# Mutating a nanobody against the cyanophage Pam3 plug gp18 domain

The target is a cyanophage baseplate Pam3 plug gp18 domain-containing protein from Pseudomonadota, or possibly one domain of it.

Target sequence: MHLIPVDSAPYQEMTIAFKAHALRLTLRYNSLADYWALDVFDLKRERYTAQGQPLIVGTPILWRRPIDYCFILTDENGIGLDPVGGEDLGQRCLLYIADKAQITALV

Starting nanobody: QVQLVETGGGLVQPGGSLRLSCTASGFTFSDSLMNWVRQAPGKGLEWLSSIFPEGDYSTYADSVKGRFTISRDNAKNTLYLQMNSLQPDDTAVYFCARAAGYVVGGDFDYWGQGTQVTVSS

Predicted structure:
């Protein structure tokens, strides 16, 4: 798993290289609904893999998409609490990108 | 240990061209996101370009887009920067840098010692 260096800014955008993928990630905090959303744009294919995907702790994010990677969000307090405002994202909650095949092998 | 060595700097007239090279050792070059960064006299560091590990995707700062081309030869563990249409404002020390992670424009964990480029009439 590789750490994605997110912080608490309510809008964040970054471009990452993972395996053969070039991905533009956008993270938005929805202050009305108190949750974080993830957009994943595939730069080589010029299309979104996901838009508005809620960031949740515990369950691999984008697991059911026909791609070879997923995202994993942890709660460093160990309770399994999803991130809200304040300093949650990038502090209590850490975001990772992972190879699905490596995650499946651990099960 | 990780080493990055830049070469190819020098004095060039405005409108001229230079090709910089960066030879890498001590890590798996083909797995790394690689970068060119420069520092002009009396200024901070300026990120210029990144190239993805497979060499098939590159990004550029607006200040150099269309004039500079980043490339890599993974068989030779070498990163390149082709600089065309050079202007006096391009005068700087040019550094090859390895990304600390997988993020374009993020932190760098290893740097070369730099090569001087001077553009002057």
């Amino acid at each position: 798993m590789h750490l994605i260096p997110v912080d608490s800014a309510p809008y964040q955008e970054m471009t990452i290289a993972f395996k053969a993928h070039a991905l533009r990630l956008t993270l938005r905090y929805n202050s009305l609904a108190d949750y974080w959303a993830l957009d994943v744009f595939d730069l080589k294919r010029e299309r979104y893999t996901a838009q508005g995907q809620p960031l949740i702790v515990g369950t691999p994010i984008l697991w059911r998409r026909p791609i070879d990677y997923c995202f994993i969000l942890t709660d460093e307090n160990g309770i399994g609490l999803d991130p809200v405002g304040g300093e949650d994202l990038g502090q209590r909650c850490l975001l990772y990108i992972a190879d699905k095949a490596q995650i499946t092998a651990l099960v | 240990q990780v080493q990055l060595v830049e070469t190819g700097g020098g004095l060039v007239q405005p409108g001229g061209s230079l090709r910089l090279s960066c030879t890498a050792s001590g890590f798996t070059f083909s797995d790394s996101l690689m970068n060119w960064v420069r520092q002009a006299p009396g200024k901070g560091l300026e990120w210029l370009s990144s190239i993805f590990p497979e060499g098939d995707y590159s990004t550029y700062a607006d200040s150099v887009k269309g004039r500079f081309t980043i490339s890599r030869d993974n068989a030779k563990n070498t990163l390149y920067l082709q600089m065309n249409s050079l202007q006096p404002d391009d005068t700087a020390v040019y550094f090859c840098a390895r990304a600390a992670g997988y993020v374009v424009g993020g932190d760098f964990d290893y740097w070369g010692q730099g090569t001087q480029v001077t553009v002057s009439s």

The site combines a target strand, M14 to A17, with nearby residues including H2, P5, A20, A22, L43 and K44. The nanobody's CDR3 loop forms backbone hydrogen bonds with that strand, while CDR2 reaches across to the target's L43 and K44. Numbering runs sequentially along each chain and follows no antibody scheme.

All structures and effects described here come from computation, with no experimental measurement.

## Y102M

The binder's Y102, in CDR3, rests against the target's H2 and hydrogen bonds to it. What happens with methionine there?

The mutant ranks higher and becomes the running best. M102 loses that hydrogen bond, keeps a backbone bond to the target's A17, and touches H2, I4, I16 and I97. This largely greasy patch may suit methionine better than a ring with a polar tip.

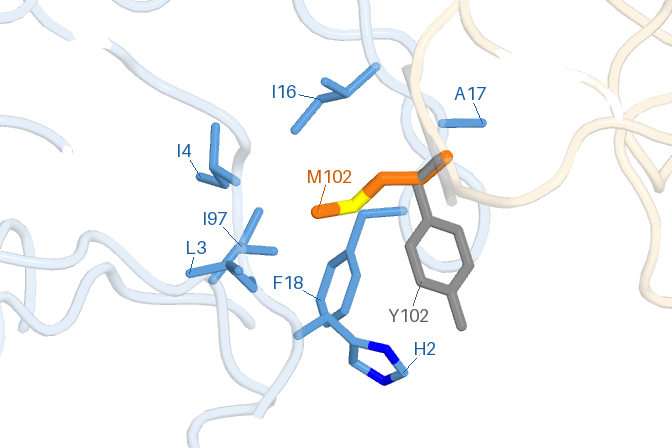
Y102M, with the old side chain in gray, the new one in orange, and target residues including H2, I4, I16 and I97 in blue. Only one of the repeated predictions is pictured each time, with dashes for its possible hydrogen bonds; the text counts only contacts that most of the models share.

## V103F

Next along CDR3, V103 lies against the target's P5 and M14. How does phenylalanine compare?

It is predicted to be severely damaging. No reliable binding pose emerges, perhaps because the rigid ring is too large for the space.

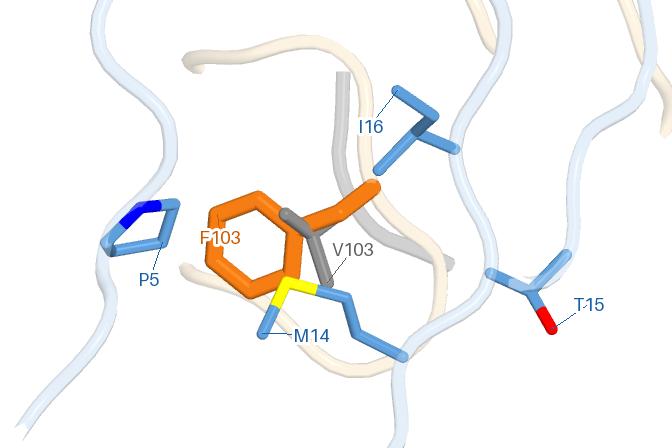
V103F beside the target's P5 and M14.

## D56R

In CDR2, D56 forms a salt bridge with the target's K44. What does arginine do here?

This mutant ranks far lower and cannot be placed with confidence. A likely cause is that a positive charge now faces the lysine.

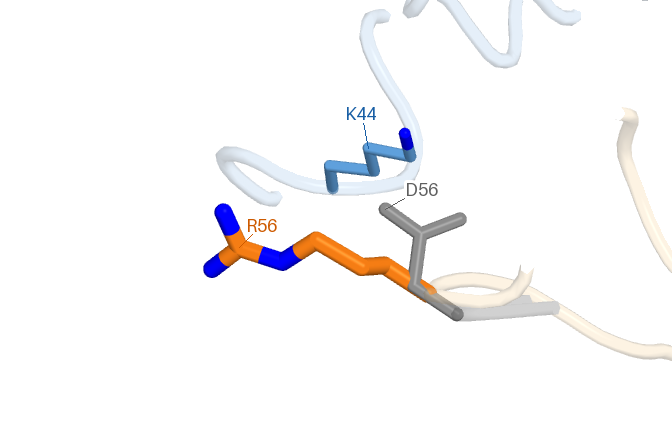
D56R with the target's K44.

## E54G and M102D

The binder's E54, in CDR2, touches the target's A20, and M102 meets H2, I4, I16 and I97. What if they become glycine and aspartate?

The pair is predicted to be strongly deleterious, and the pose is uncertain. Burying a charge among isoleucines is probably costly, though glycine could also loosen CDR2.

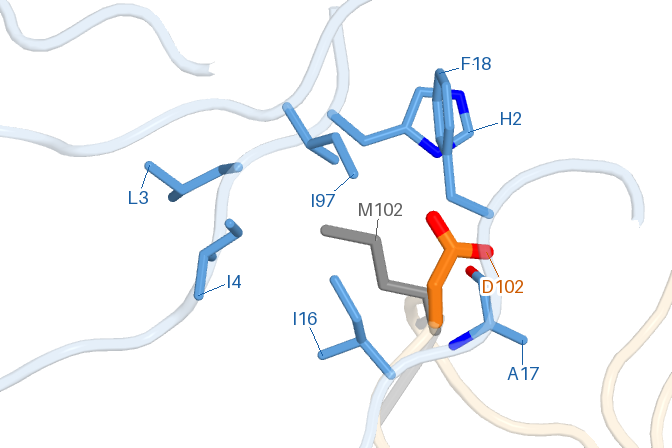
M102D among the target's H2, I4, I16 and I97.

## F52I and M102F

The binder's F52, in CDR2, covers the target's I16, A17 and A22, while M102 occupies the isoleucine patch. How do isoleucine at 52 and phenylalanine at 102 fare?

They are predicted to be beneficial, and both carry forward. F102 adds the target's L3 and A17 to methionine's packing partners, I52 touches only A17, and the binder's V103 leaves M14. A smaller residue at 52 may complement the ring at 102, but neither mutation can take the credit alone.

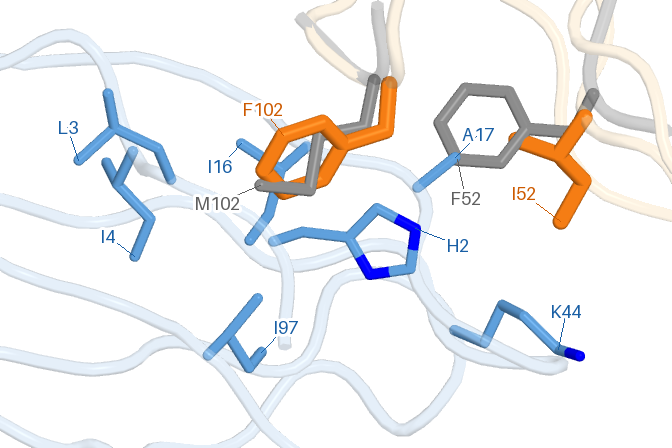
F52I and M102F near the target's L3, I4, I16 and A17.

## E54V and Y57Q

The binder's E54 sits on the target's A20, and its CDR2 neighbor Y57 spans A22, L43 and K44. What follows from valine at 54 and glutamine at 57?

The mutant ranks far lower. V54 still reaches A20, but Q57 no longer meets K44. Losing the aromatic surface, the negative charge near K44, or both could be responsible.

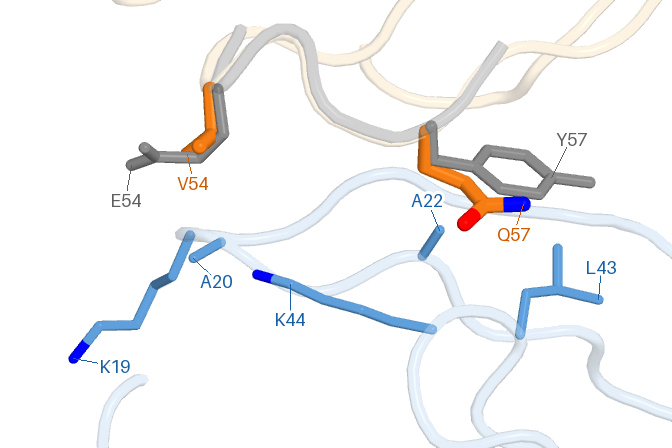
E54V and Y57Q with the target's A20, A22, L43 and K44.

## D56Q

The binder's D56 pairs with the target's K44. How does uncharged glutamine compare?

It is predicted to be highly damaging. Q56 still leans on K44 but forms no salt bridge, which suggests that the charge matters more than the touch.

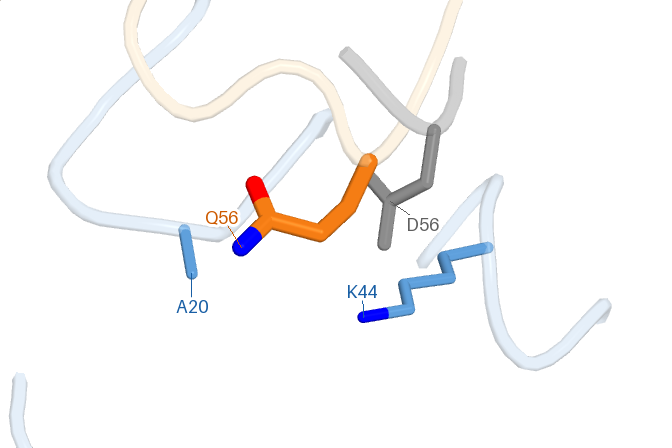
D56Q near the target's A20 and K44.

## L33W and V103N

In CDR1, L33 grazes the target's A17, while the binder's V103 rests on P5. What about tryptophan at 33 and asparagine at 103?

Together they rank far lower, with no dependable pose. Tryptophan may crowd the strand, and polar asparagine may be a poor partner for proline's hydrocarbon ring.

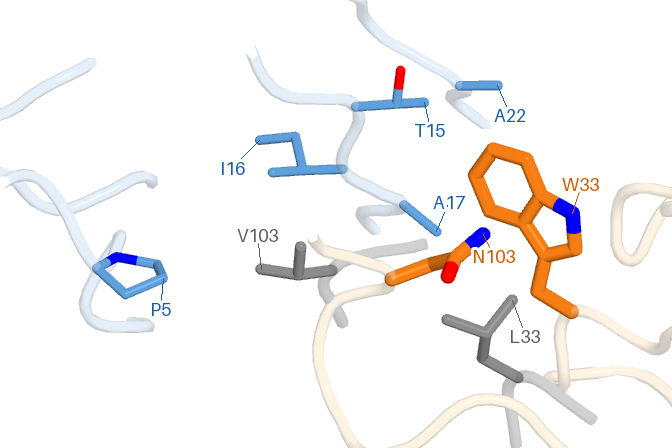
L33W and V103N with the target's P5 and A17.

## F102T

The binder's F102 contacts the target's H2, L3, I4, I16, A17 and I97. What does the much smaller threonine do?

The mutation is predicted to be neutral, and the running best keeps F102. T102 retains only the H2 contact and the backbone bond to A17. Meanwhile, the binder's L33 settles onto A17 and its I52 reaches A20, which may compensate. A large side chain at 102 appears optional.

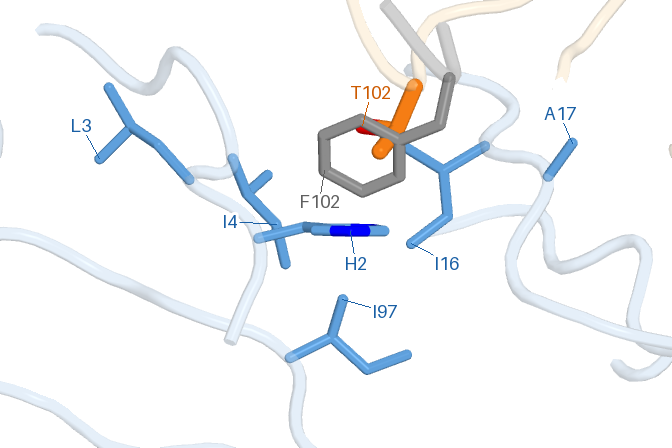
F102T among the target's H2, I4, I16 and A17.

## Y57G and V104P

The binder's Y57 lies across the target's A22, L43 and K44. In CDR3, V104 touches the target's T15 and shares a backbone hydrogen bond with it. What if they become glycine and proline?

The result is predicted to be strongly deleterious, and the pose is unresolved. Glycine removes the ring and proline has no backbone NH to donate, so either could explain it.

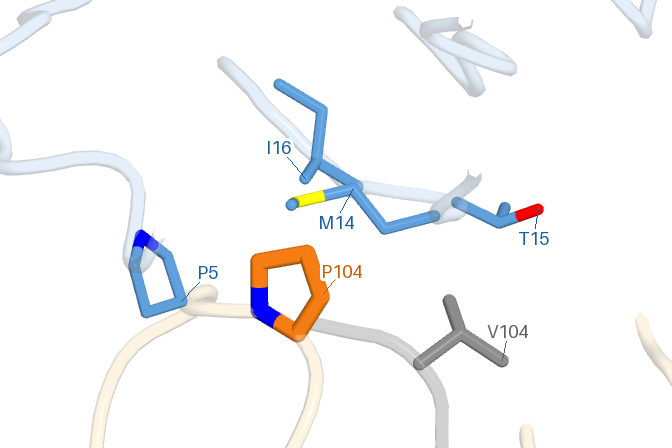
V104P, laid onto the running best's pose, beside the target's M14, T15 and I16.

## Y57F and V104P

And what if the binder's Y57, on the target's A22, L43 and K44, becomes phenylalanine while proline again replaces V104 opposite T15?

This mutant also ranks far lower and yields no trustworthy pose. Since the ring survives, suspicion falls on proline disrupting the strand pairing, though it is not tested alone.

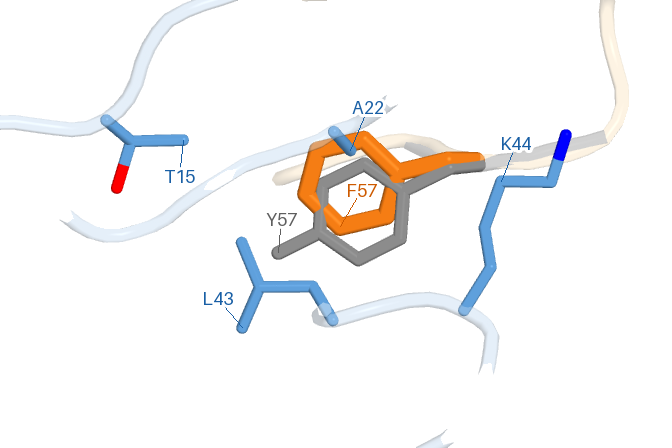
Y57F, laid onto the running best's pose, with the target's A22, L43 and K44.

## Y57L

How does leucine alone compare with the binder's Y57 against the target's A22, L43 and K44?

It ranks lower. L57 holds A22 and L43 but loses K44, probably because it lacks the ring's reach and flat face.

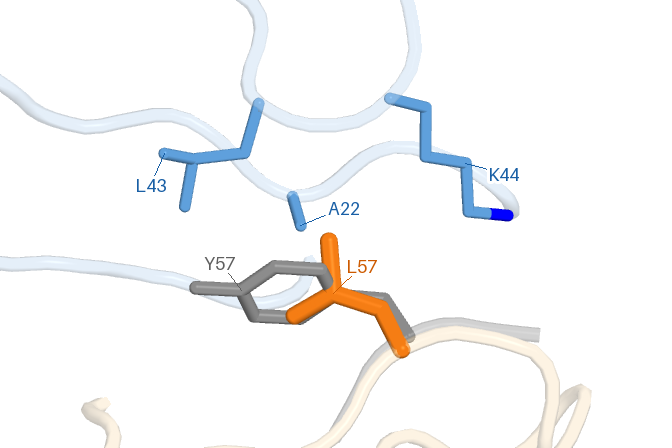
Y57L with the target's A22, L43 and K44.

## I52V and F102T

The binder's I52 touches the target's A17, and F102 covers the patch around H2 and I16. What happens when they shrink to valine and threonine?

The pair is predicted to be deleterious. V52 still meets A17, while T102 packs only against I16, keeping its backbone bond and adding another hydrogen bond to A17's backbone. Because F102T alone is predicted to be tolerated, the cost likely comes from I52V or from trimming both together.

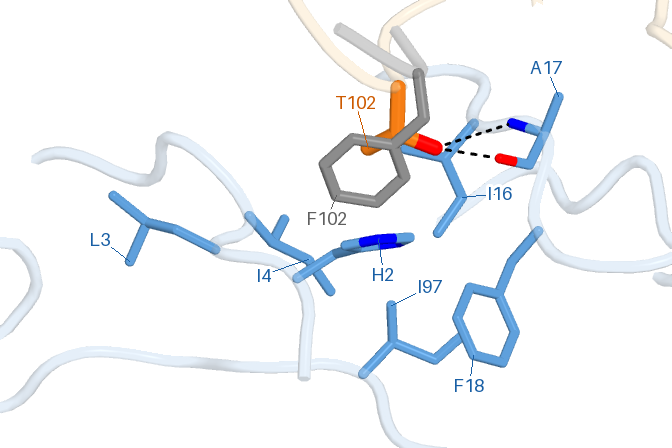
F102T near the target's H2, I16 and A17.

## Y57V and V103M

The binder's Y57 meets the target's A22, L43 and K44, and V103 meets P5. What do valine at 57 and methionine at 103 bring?

The mutant ranks far lower. Yet V57 keeps the same partners and M103 adds the target's M14, while the binder's F102 stops packing against A17. These contacts do not explain so large a drop.

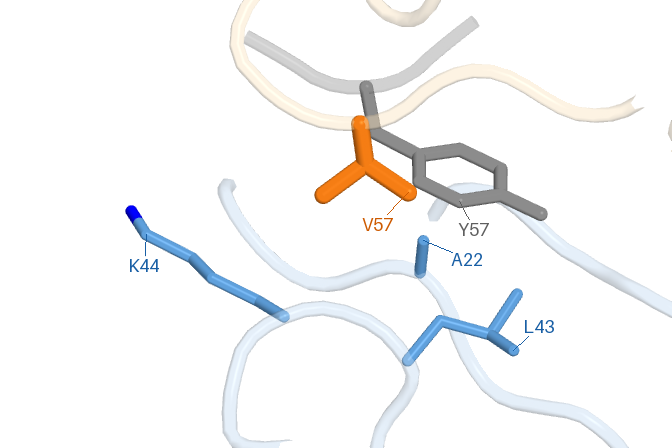
Y57V with the target's A22, L43 and K44.

## F102I and G106R

The binder's F102 covers the patch around the target's H2 and I16, whereas G106, also in CDR3, makes no lasting contact. How do isoleucine at 102 and arginine at 106 fare?

They are predicted to be advantageous, and both join the running best. I102 touches H2 and I16 and keeps the backbone bond to A17, while R106 only brushes the target's P5. The binder's L33, V103 and V104 gain packing against A17, M14 and I16, respectively. The nanobody may sit more snugly along the strand, though the two mutations' contributions cannot be separated.

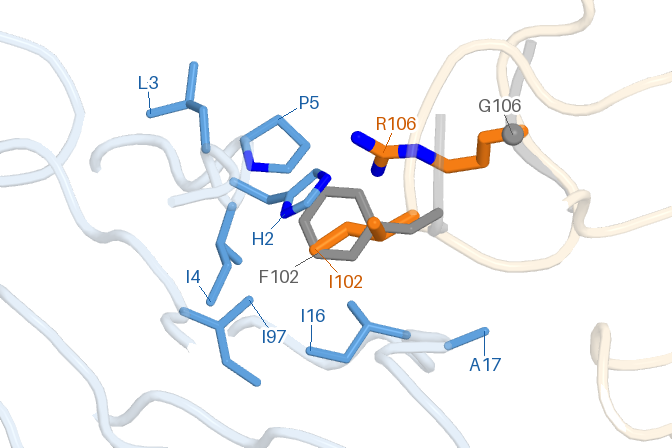
F102I and G106R near the target's H2, P5, I16 and A17.

## D56Q alongside I102 and R106

The binder's D56 still forms its salt bridge with the target's K44. What does glutamine do in this background?

The mutant ranks lower. Q56 hardly reaches K44, and the binder's E54 takes over the salt bridge, which may be why the penalty is milder than before.

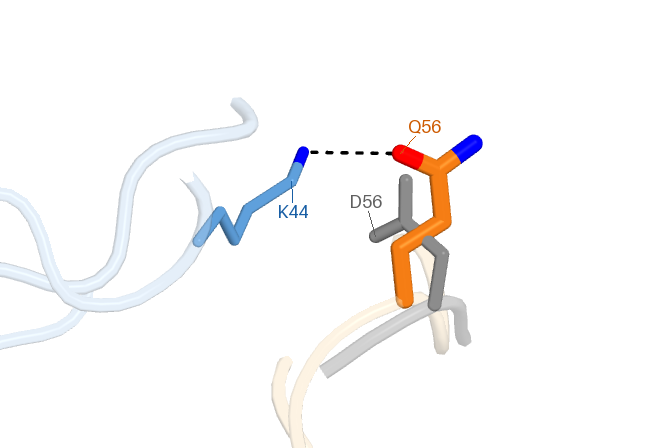
D56Q with the target's K44.

## I102Y and R106E

The binder's I102 lies against the target's H2 and I16, and R106 skims P5. What if they become tyrosine and glutamate?

The pair is predicted to be severely damaging. Y102 hydrogen bonds to H2 and touches the target's F18 but loses I16, and E106 finds no stable partner. This fits tyrosine's earlier showing, although the charge reversal may contribute.

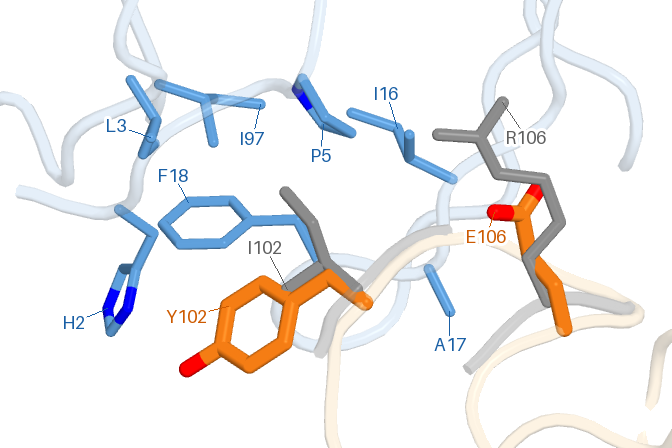
I102Y and R106E near the target's H2, P5, I16 and F18.

## What this target wants from a binder

The best design overall carries F52I, Y102I and G106R. It ranks far higher than the start, and its interface is predicted with confidence.

Final sequence: QVQLVETGGGLVQPGGSLRLSCTASGFTFSDSLMNWVRQAPGKGLEWLSSIIPEGDYSTYADSVKGRFTISRDNAKNTLYLQMNSLQPDDTAVYFCARAAGIVVGRDFDYWGQGTQVTVSS

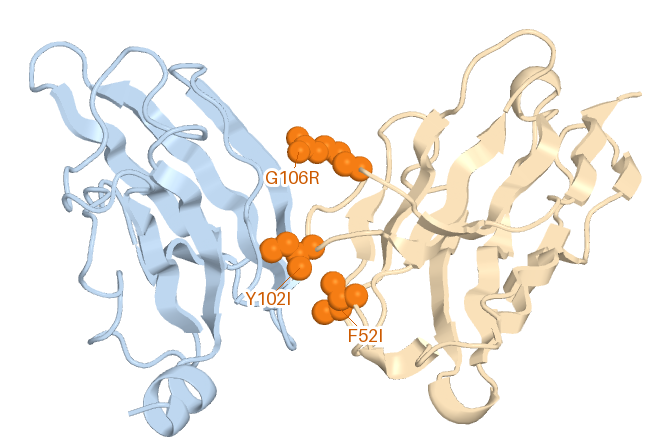
The final complex, with the target in pale blue, the binder in pale orange, and the side chains of F52I, Y102I and G106R as orange spheres.

The predictions favor a CDR3 that pairs with the target strand, through backbone bonds from binder positions 102 and 104 to A17 and T15. At 102 they favor a nonpolar side chain, with threonine tolerated, and the best design keeps valine at 103 and 104. Its arginine at 106 has no clear role of its own.

In CDR2, they favor aspartate at 56 for the target's K44 and tyrosine at 57 across A22, L43 and K44. The binder's L33 and I52 cover the target's A17, and its E54 rests on A20.

The clearest things to avoid are losing the negative charge at 56, leucine at 57 and phenylalanine at 103. Tyrosine at 102 is also disfavored. Aspartate at 102 and proline at 104 look risky too, though those predictions rest on paired mutations.